Side-chain choices in a minibinder against a DinB-like protein

This site on a bacterial DinB-like domain-containing protein poses a mixed chemical problem. Its largely helical surface places aliphatic and aromatic side chains beside polar and charged ones, and a binder that covers those polar groups must make up for the water they lose.

Target sequence: MSAPEVWLRGALPDIAPILQPAAHAVMQVREELERLLPTLSADEAWVAPGGAASVGYHARHLAAATDRLLTYARGESLSEAQRARLALEKAVPEPPPNGAALLDEVTRALDDAVQQLRDWSTHPGTLLAAREVGRARLPTTVLGLLFHVAEHAQRHAGQVATTVKVVRGGRAPASST

Starting binder, 63 residues: SVEAQFDELLRLLAGITDPGYRRFYRRIIRRAIHFTPDAALRARVRAKLEVVVAGDPDADADF

The predicted pose of the binder on its target:
């Protein structure tokens, strides 16, 4: 709430300077979701307001896509378990997890992301190794994928924040342009 | 090299047209520069960044 954003609290240990902003962004997402998710009931988490995606979808997608992007950064193919998770990503789980369970899933993924940024920080000369993103075959690098992790996480955390306000009866934004 | 890593981040930024995505990358590149200890390298990368972001309407907000 009134604590400064993570990047203003100094460098994280064992993370290379070039990767500090990605790690800061991931940790900031973690802190924001810790504030937003833990008191949501399963009903609140799985409402799809106005046909938009639910909090539950955004949280699970954030966690799963983070894991997939990091797998691509390592130069690896998705495992059988990751492919199975992807196939079910749009379905509501049975039983539907509540906000506390969603937070556990997200924090595991984000903490793993920070650890992988530490791992990459031990070999910073490898950050320009060529990589491919999914099926698009557009060229990128390890560094590009790691920054994509941070951007993707921040984007979906923003979607969570807005969706929570809508579900809990927060005022709709003013409609004027 | 660290400068080559910055050159890659600037190349990625130059290709981004979505305003939110572009603002995110501008901000995190500025932060990566901030954490870089070599002052001469910071100055060179800042100069390169200013060329890439010339004309962006919200670049002032990155500070």
């Amino acid at each position: 709430m009134s604590a400064p954003e993570v990047w203003l609290r100094g460098a994280l240990p064992d993370i290379a300077p070039i990767l500090q902003p990605a790690a800061h962004a991931v940790m900031q997402v973690r802190e924001e979701l810790e504030r937003l998710l833990p008191t949501l009931s399963a009903d609140e988490a799985w409402v799809a307001p106005g046909g938009a995606a639910s909090v539950g979808y955004h949280a699970r997608h954030l966690a799963a896509a983070t894991d997939r992007l990091l797998t691509y950064a390592r130069g690896e193919s998705l495992s059988e378990a990751q492919r199975a998770r992807l196939a079910l990503e749009k379905a509501v789980p049975e039983p539907p997890p509540n906000g506390a369970a969603l937070l556990d899933e997200v924090t595991r993924a984000l903490d793993d992301a920070v650890q992988q940024l530490r791992d990459w920080s031990t070999h910073p000369g490898t950050l320009l190794a060529a990589r491919e993103v999914g099926r698009a075959r557009l060229p990128t690098t390890v560094l590009g994928l790691l920054f994509h992790v941070a951007e993707h996480a921040q984007r979906h955390a923003g979607q969570v924040a807005t969706t929570v306000k809508v579900v809990r009866g927060g005022r709709a934004p003013a409609s004027s342009t | 090299s660290v400068e080559a890593q910055f050159d890659e981040l600037l190349r990625l930024l130059a290709g981004i047209t979505d305003p939110g995505y572009r603002r995110f990358y501008r901000r995190i590149i500025r932060r990566a520069i901030h954490f870089t200890p070599d002052a001469a390298l910071r100055a060179r990368v800042r100069a390169k960044l200013e060329v890439v972001v010339a004309g962006d309407p919200d670049a002032d907000a990155d500070f």

All structures and binding outcomes here are computer predictions, with nothing measured. Each mutant is compared with the parent sequence, meaning the best design up to that point, and mutations always refer to the binder.

1. Problem: Binder R31, in helix 2, rests against target W7 and P21. How does R31F fare? Solution: It scores far below the parent sequence, and no reliable bound structure emerges. Although its neighbours are nonpolar, the position may need arginine's flexibility or charge.

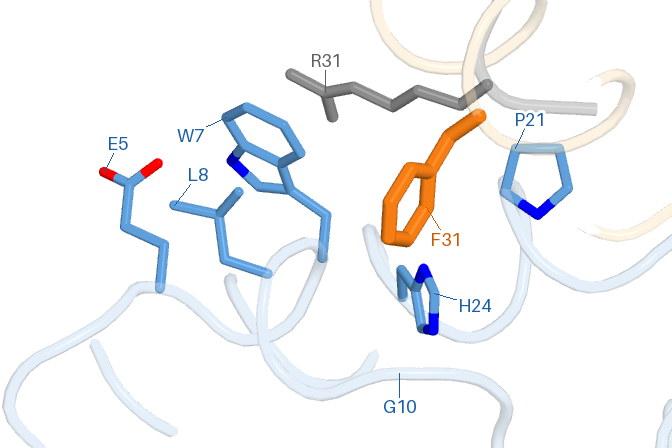
R31F, with the old side chain gray, the new one orange and target residues, including W7, P21 and H24, blue. These views use one predicted model apiece and draw its polar contacts as dashes; the text follows the consensus of the predictions, so the two can differ.

2. Problem: Binder F35, in helix 2, covers target G10, A11, P17, Q20 and H24. What does F35G do? Solution: The mutant ranks far worse and cannot be placed with confidence. Glycine probably leaves this patch bare and may also loosen the helix.

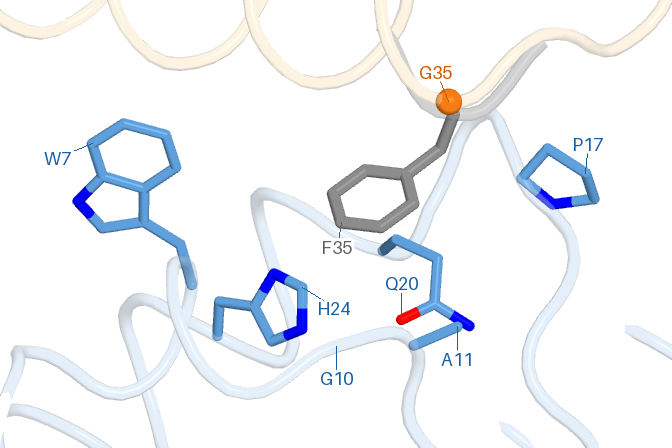
F35G overlaid on the parent pose, near target G10, A11, P17, Q20 and H24.

3. Problem: In binder helix 2, R27 has no lasting target contact, I28 meets target P21 and F147, and R31 meets target W7 and P21. What follows from R27K+I28V+R31L? Solution: It underperforms heavily in silico, with its docking uncertain. Lost packing around target P21 is plausible, but no single mutation can be blamed.

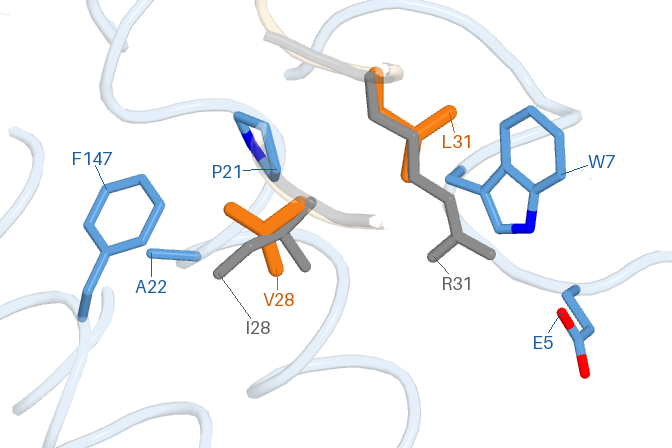
I28V and R31L overlaid on the parent pose, near target W7, P21 and F147.

4. Problem: Binder Q5, in helix 1, lies among target I18, L128 and L143 and hydrogen-bonds to the backbone of target P124. How does Q5L compare? Solution: It scores above the parent sequence and replaces it. Leucine gives up the hydrogen bond, keeps the nonpolar contacts and adds target L127, while binder E8 now reaches target L143. A better fit in this aliphatic cluster apparently outweighs the lost bond.

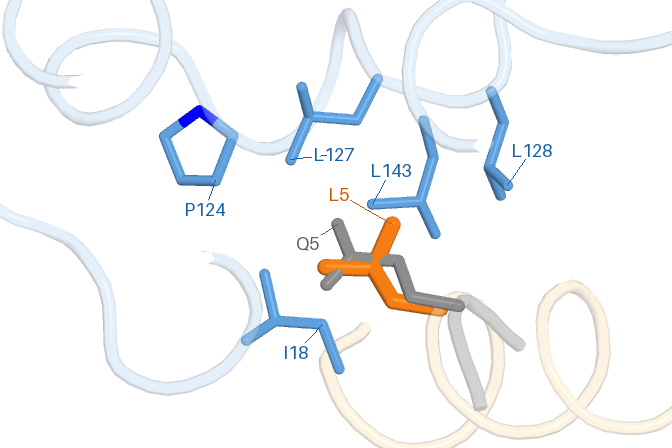
Q5L among target I18, P124, L127, L128 and L143.

5. Problem: Binder F63, in the loop ending the chain, makes no consistent contact with the target. What is the effect of F63P? Solution: The ranking is essentially unchanged, and the mutation is not kept. Proline only grazes target W7, probably too lightly to matter.

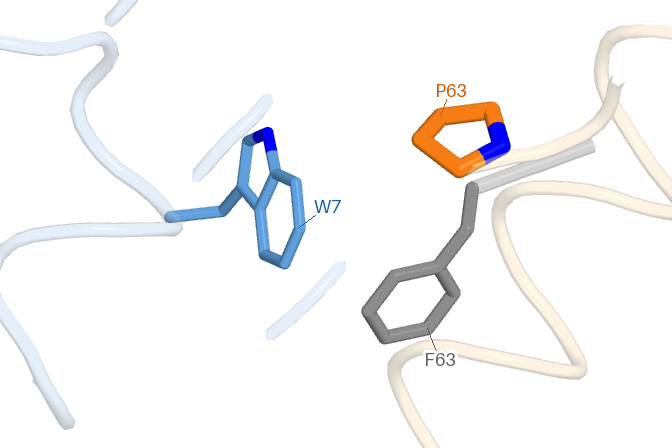
F63P beside target W7.

6. Problem: What about F63D, which puts an acid at the same unengaged position? Solution: It scores about level with the parent sequence, so F63 stays. Aspartate just brushes target W7, again suggesting that this terminus contributes little.

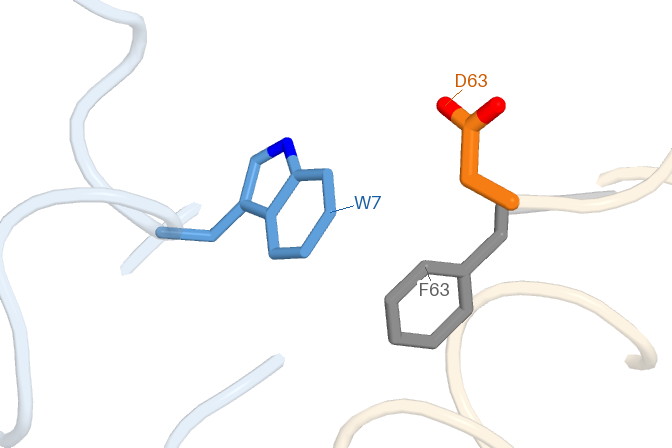
F63D beside target W7.

7. Problem: Binder Y25, in helix 2, leans on target F147. Where does Y25V rank? Solution: It ranks far worse. Valine holds no steady contact with the target, probably because it is too short to reach the aromatic ring that tyrosine meets.

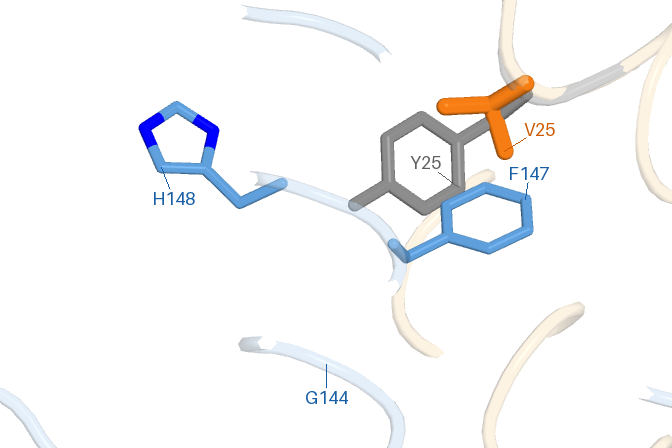
Y25V near target G144, F147 and H148.

8. Problem: Binder L5 nestles among target I18, L127, L128 and L143. What happens with L5D? Solution: The mutant scores far below the parent sequence and has no dependable binding mode. Burying a carboxylate among aliphatic groups likely costs hydration with nothing in return.

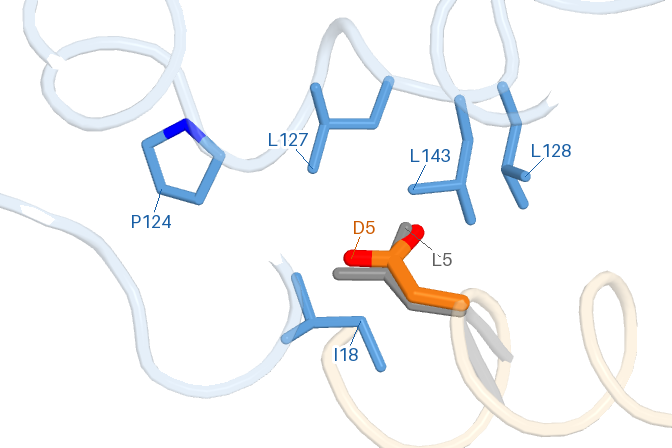
L5D among target I18, L127, L128 and L143.

9. Problem: How does L5E, with a longer acidic side chain, fare in that same target cluster? Solution: It also ranks far worse, with its placement unresolved. Since the similarly sized glutamine is accommodated here, charge is the likely cause.

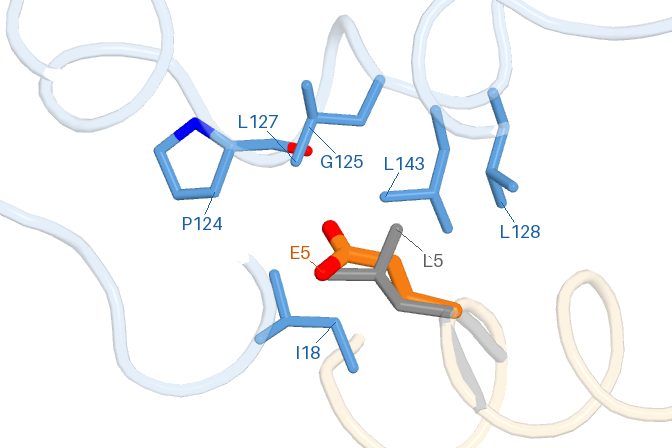
L5E overlaid on the parent pose, near target I18, L127, L128 and L143.

10. Problem: Binder A32, in helix 2, faces target I18 and P21. What does A32F bring? Solution: It underperforms by a wide margin in silico, yielding no trustworthy complex. The helices probably approach too closely here to admit a ring.

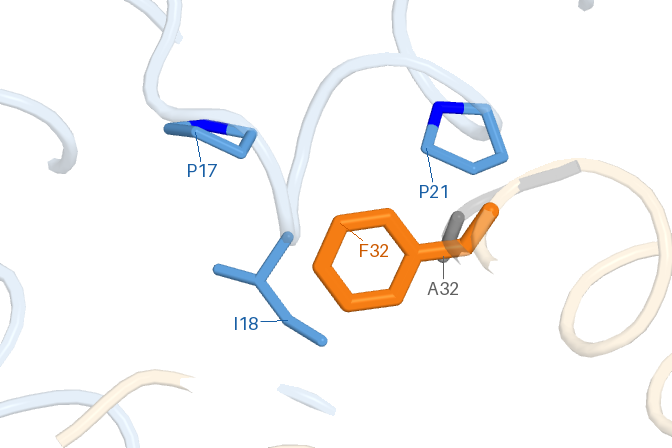
A32F near target P17, I18 and P21.

11. Problem: Binder L9, in helix 1, contacts target I18, L143 and F147. Binder F35 covers target G10, A11, Q20 and H24, while binder F63 is unengaged. How does L9K+F35L+F63N perform? Solution: It scores far below the parent sequence, without a convincing bound arrangement. A buried lysine, the lost ring at position 35, or both could be responsible. F63N is a less likely cause, given the earlier mutants there.

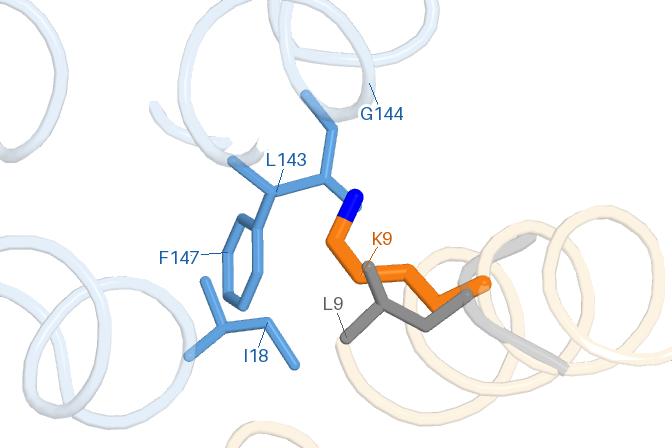
L9K overlaid on the parent pose, near target I18, L143 and F147.

12. Problem: Binder E8, in helix 1, lies along target L128, T141 and L143, hydrogen-bonding to T141. What comes of E8T? Solution: It ranks far worse, and its position on the target is uncertain. Threonine may be too short to span this patch, and its branched side chain is less suited to a helix.

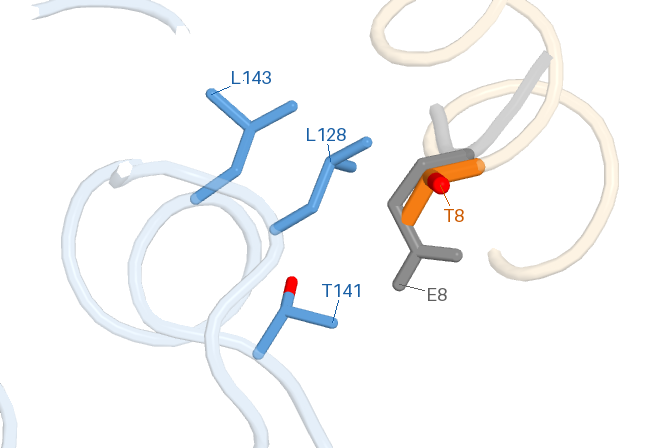
E8T near target L128, T141 and L143.

13. Problem: Binder Y21, in helix 2, sits against target E151 and R155. How does Y21R compare? Solution: It outperforms the parent sequence in silico and is carried forward with Q5L. Arginine forms a salt bridge with target E151, and binder Y25 gains a hydrogen bond to that same glutamate. These gains seem to outweigh the nearby positive charge of target R155.

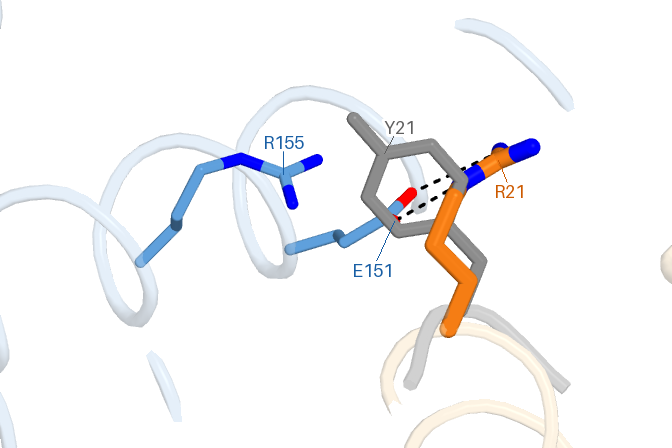
Y21R beside target E151 and R155.

14. Problem: Binder L12, in helix 1, only skims target G144. What does L12A change? Solution: It ranks worse. Alanine has no lasting target contact, and the hydrogen bond from binder Y25 to target E151 disappears. Leucine may help indirectly, by holding neighbouring binder side chains in place.

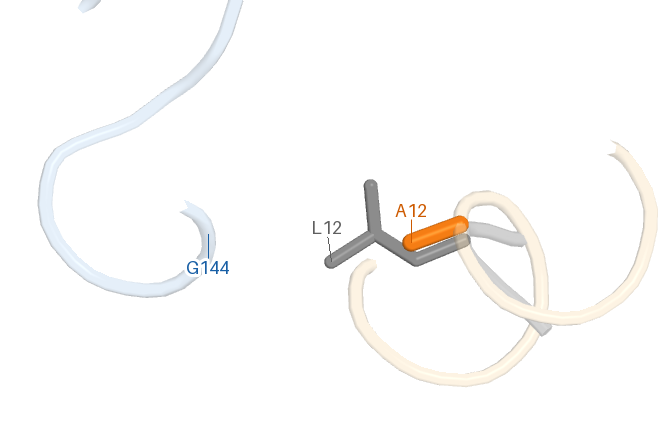
L12A near target G144.

15. Problem: Binder L5 sits among target I18, L127, L128 and L143. Binder E8 touches target L128 and L143 and hydrogen-bonds to target T141, while binder I28 meets target P21 and F147. Where does L5Q+E8F+I28A land? Solution: It scores above the parent sequence and takes its place. Glutamine keeps leucine's contacts and restores the backbone bond to target P124. Phenylalanine spreads over target L128, T141, L143 and G144, and alanine still meets target P21 and F147. Binder F24 gains target A25, while the hydrogen bonds to target T141 and E151 are lost. Broader ring packing and a closer approach of helix 2 may help, but the individual contributions cannot be separated.

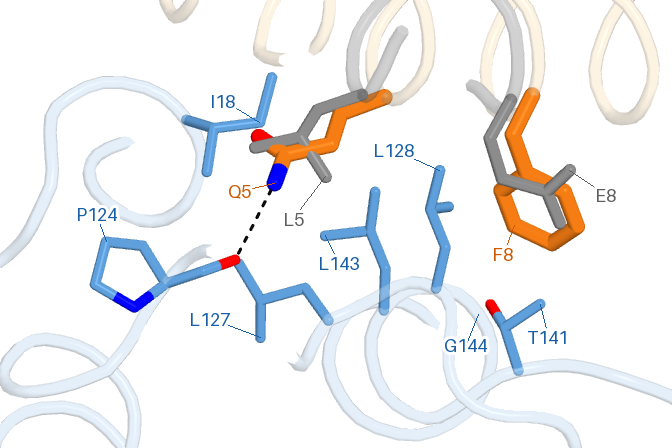
L5Q and E8F near target I18, P124, L128, T141, L143 and G144.

16. Problem: Binder A4, in helix 1, grazes target L128, and binder T36, in a loop, grazes target P17. Binder R21 contacts target E151 near target R155. What results from A4M+R21D+T36M? Solution: The mutant ranks far worse. Binder M4 settles against target L128, binder M36 still only brushes target P17, and binder Q5 loses target L143. Aspartate forms a salt bridge with target R155 but lies near target E151. Repulsion between those acids is a plausible cause, though R21D is not tested alone.

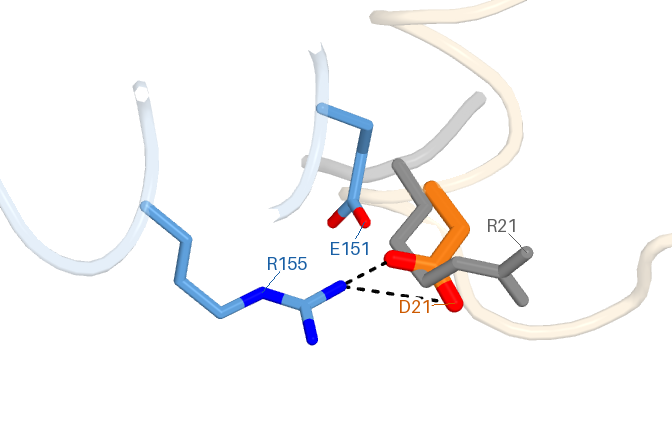
R21D beside target E151 and R155.

17. Problem: Binder F8 covers target L128, T141, L143 and G144. How does F8W fare? Solution: It ranks about the same, so F8 remains. Tryptophan trades target L143 for target T140, binder P37 gains target P17, and binder R21 is no longer close to target R155. Either ring appears to serve this patch.

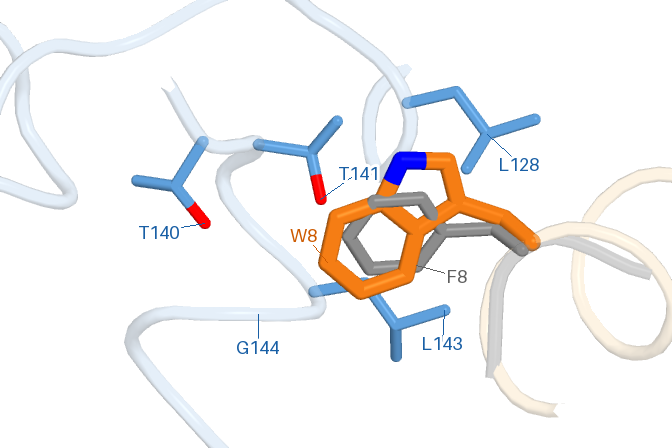
F8W near target L128, T140, T141, L143 and G144.

The best design overall is mutant 15. It differs from the start by E8F+Y21R+I28A, ranks far better than the start and has a confidently predicted interface.

Final sequence: SVEAQFDFLLRLLAGITDPGRRRFYRRAIRRAIHFTPDAALRARVRAKLEVVVAGDPDADADF

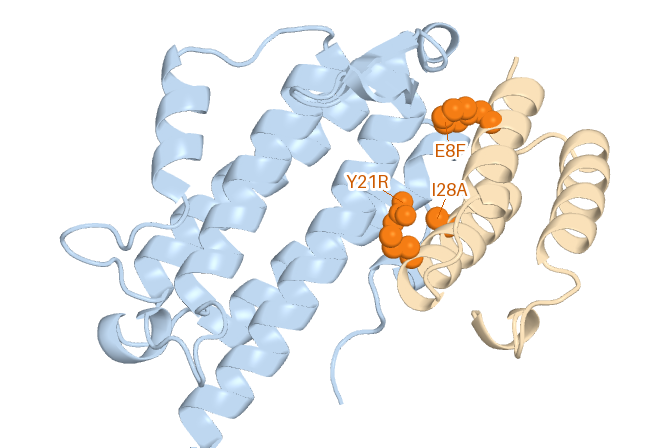
The final complex, with the target pale blue, the binder pale orange and side chains that differ from the start as orange spheres.

The predictions favor a largely nonpolar face built from binder helices 1 and 2. In helix 1, F6 and L9 meet target I18, with L9 extending to target L143 and F147. Position 5 takes an uncharged residue: leucine ranks better in the direct comparison, although the best design has glutamine. Position 8 suits phenylalanine or tryptophan over target L128 and T141, and binder L12 is worth keeping despite its light contact.

In helix 2, the predictions favor arginine at position 21 opposite target E151. The best design retains the aromatic F24, Y25 and F35, along with R31 against target W7 and P21. Alanine fits at positions 28 and 32, though its benefit at 28 is not isolated.

Predicted binding suffers with an acid at position 5, threonine at 8, valine at 25, phenylalanine at 31 or 32, or glycine at 35. Lysine at 9 and aspartate at 21 are suspect, on the evidence of combined mutations only.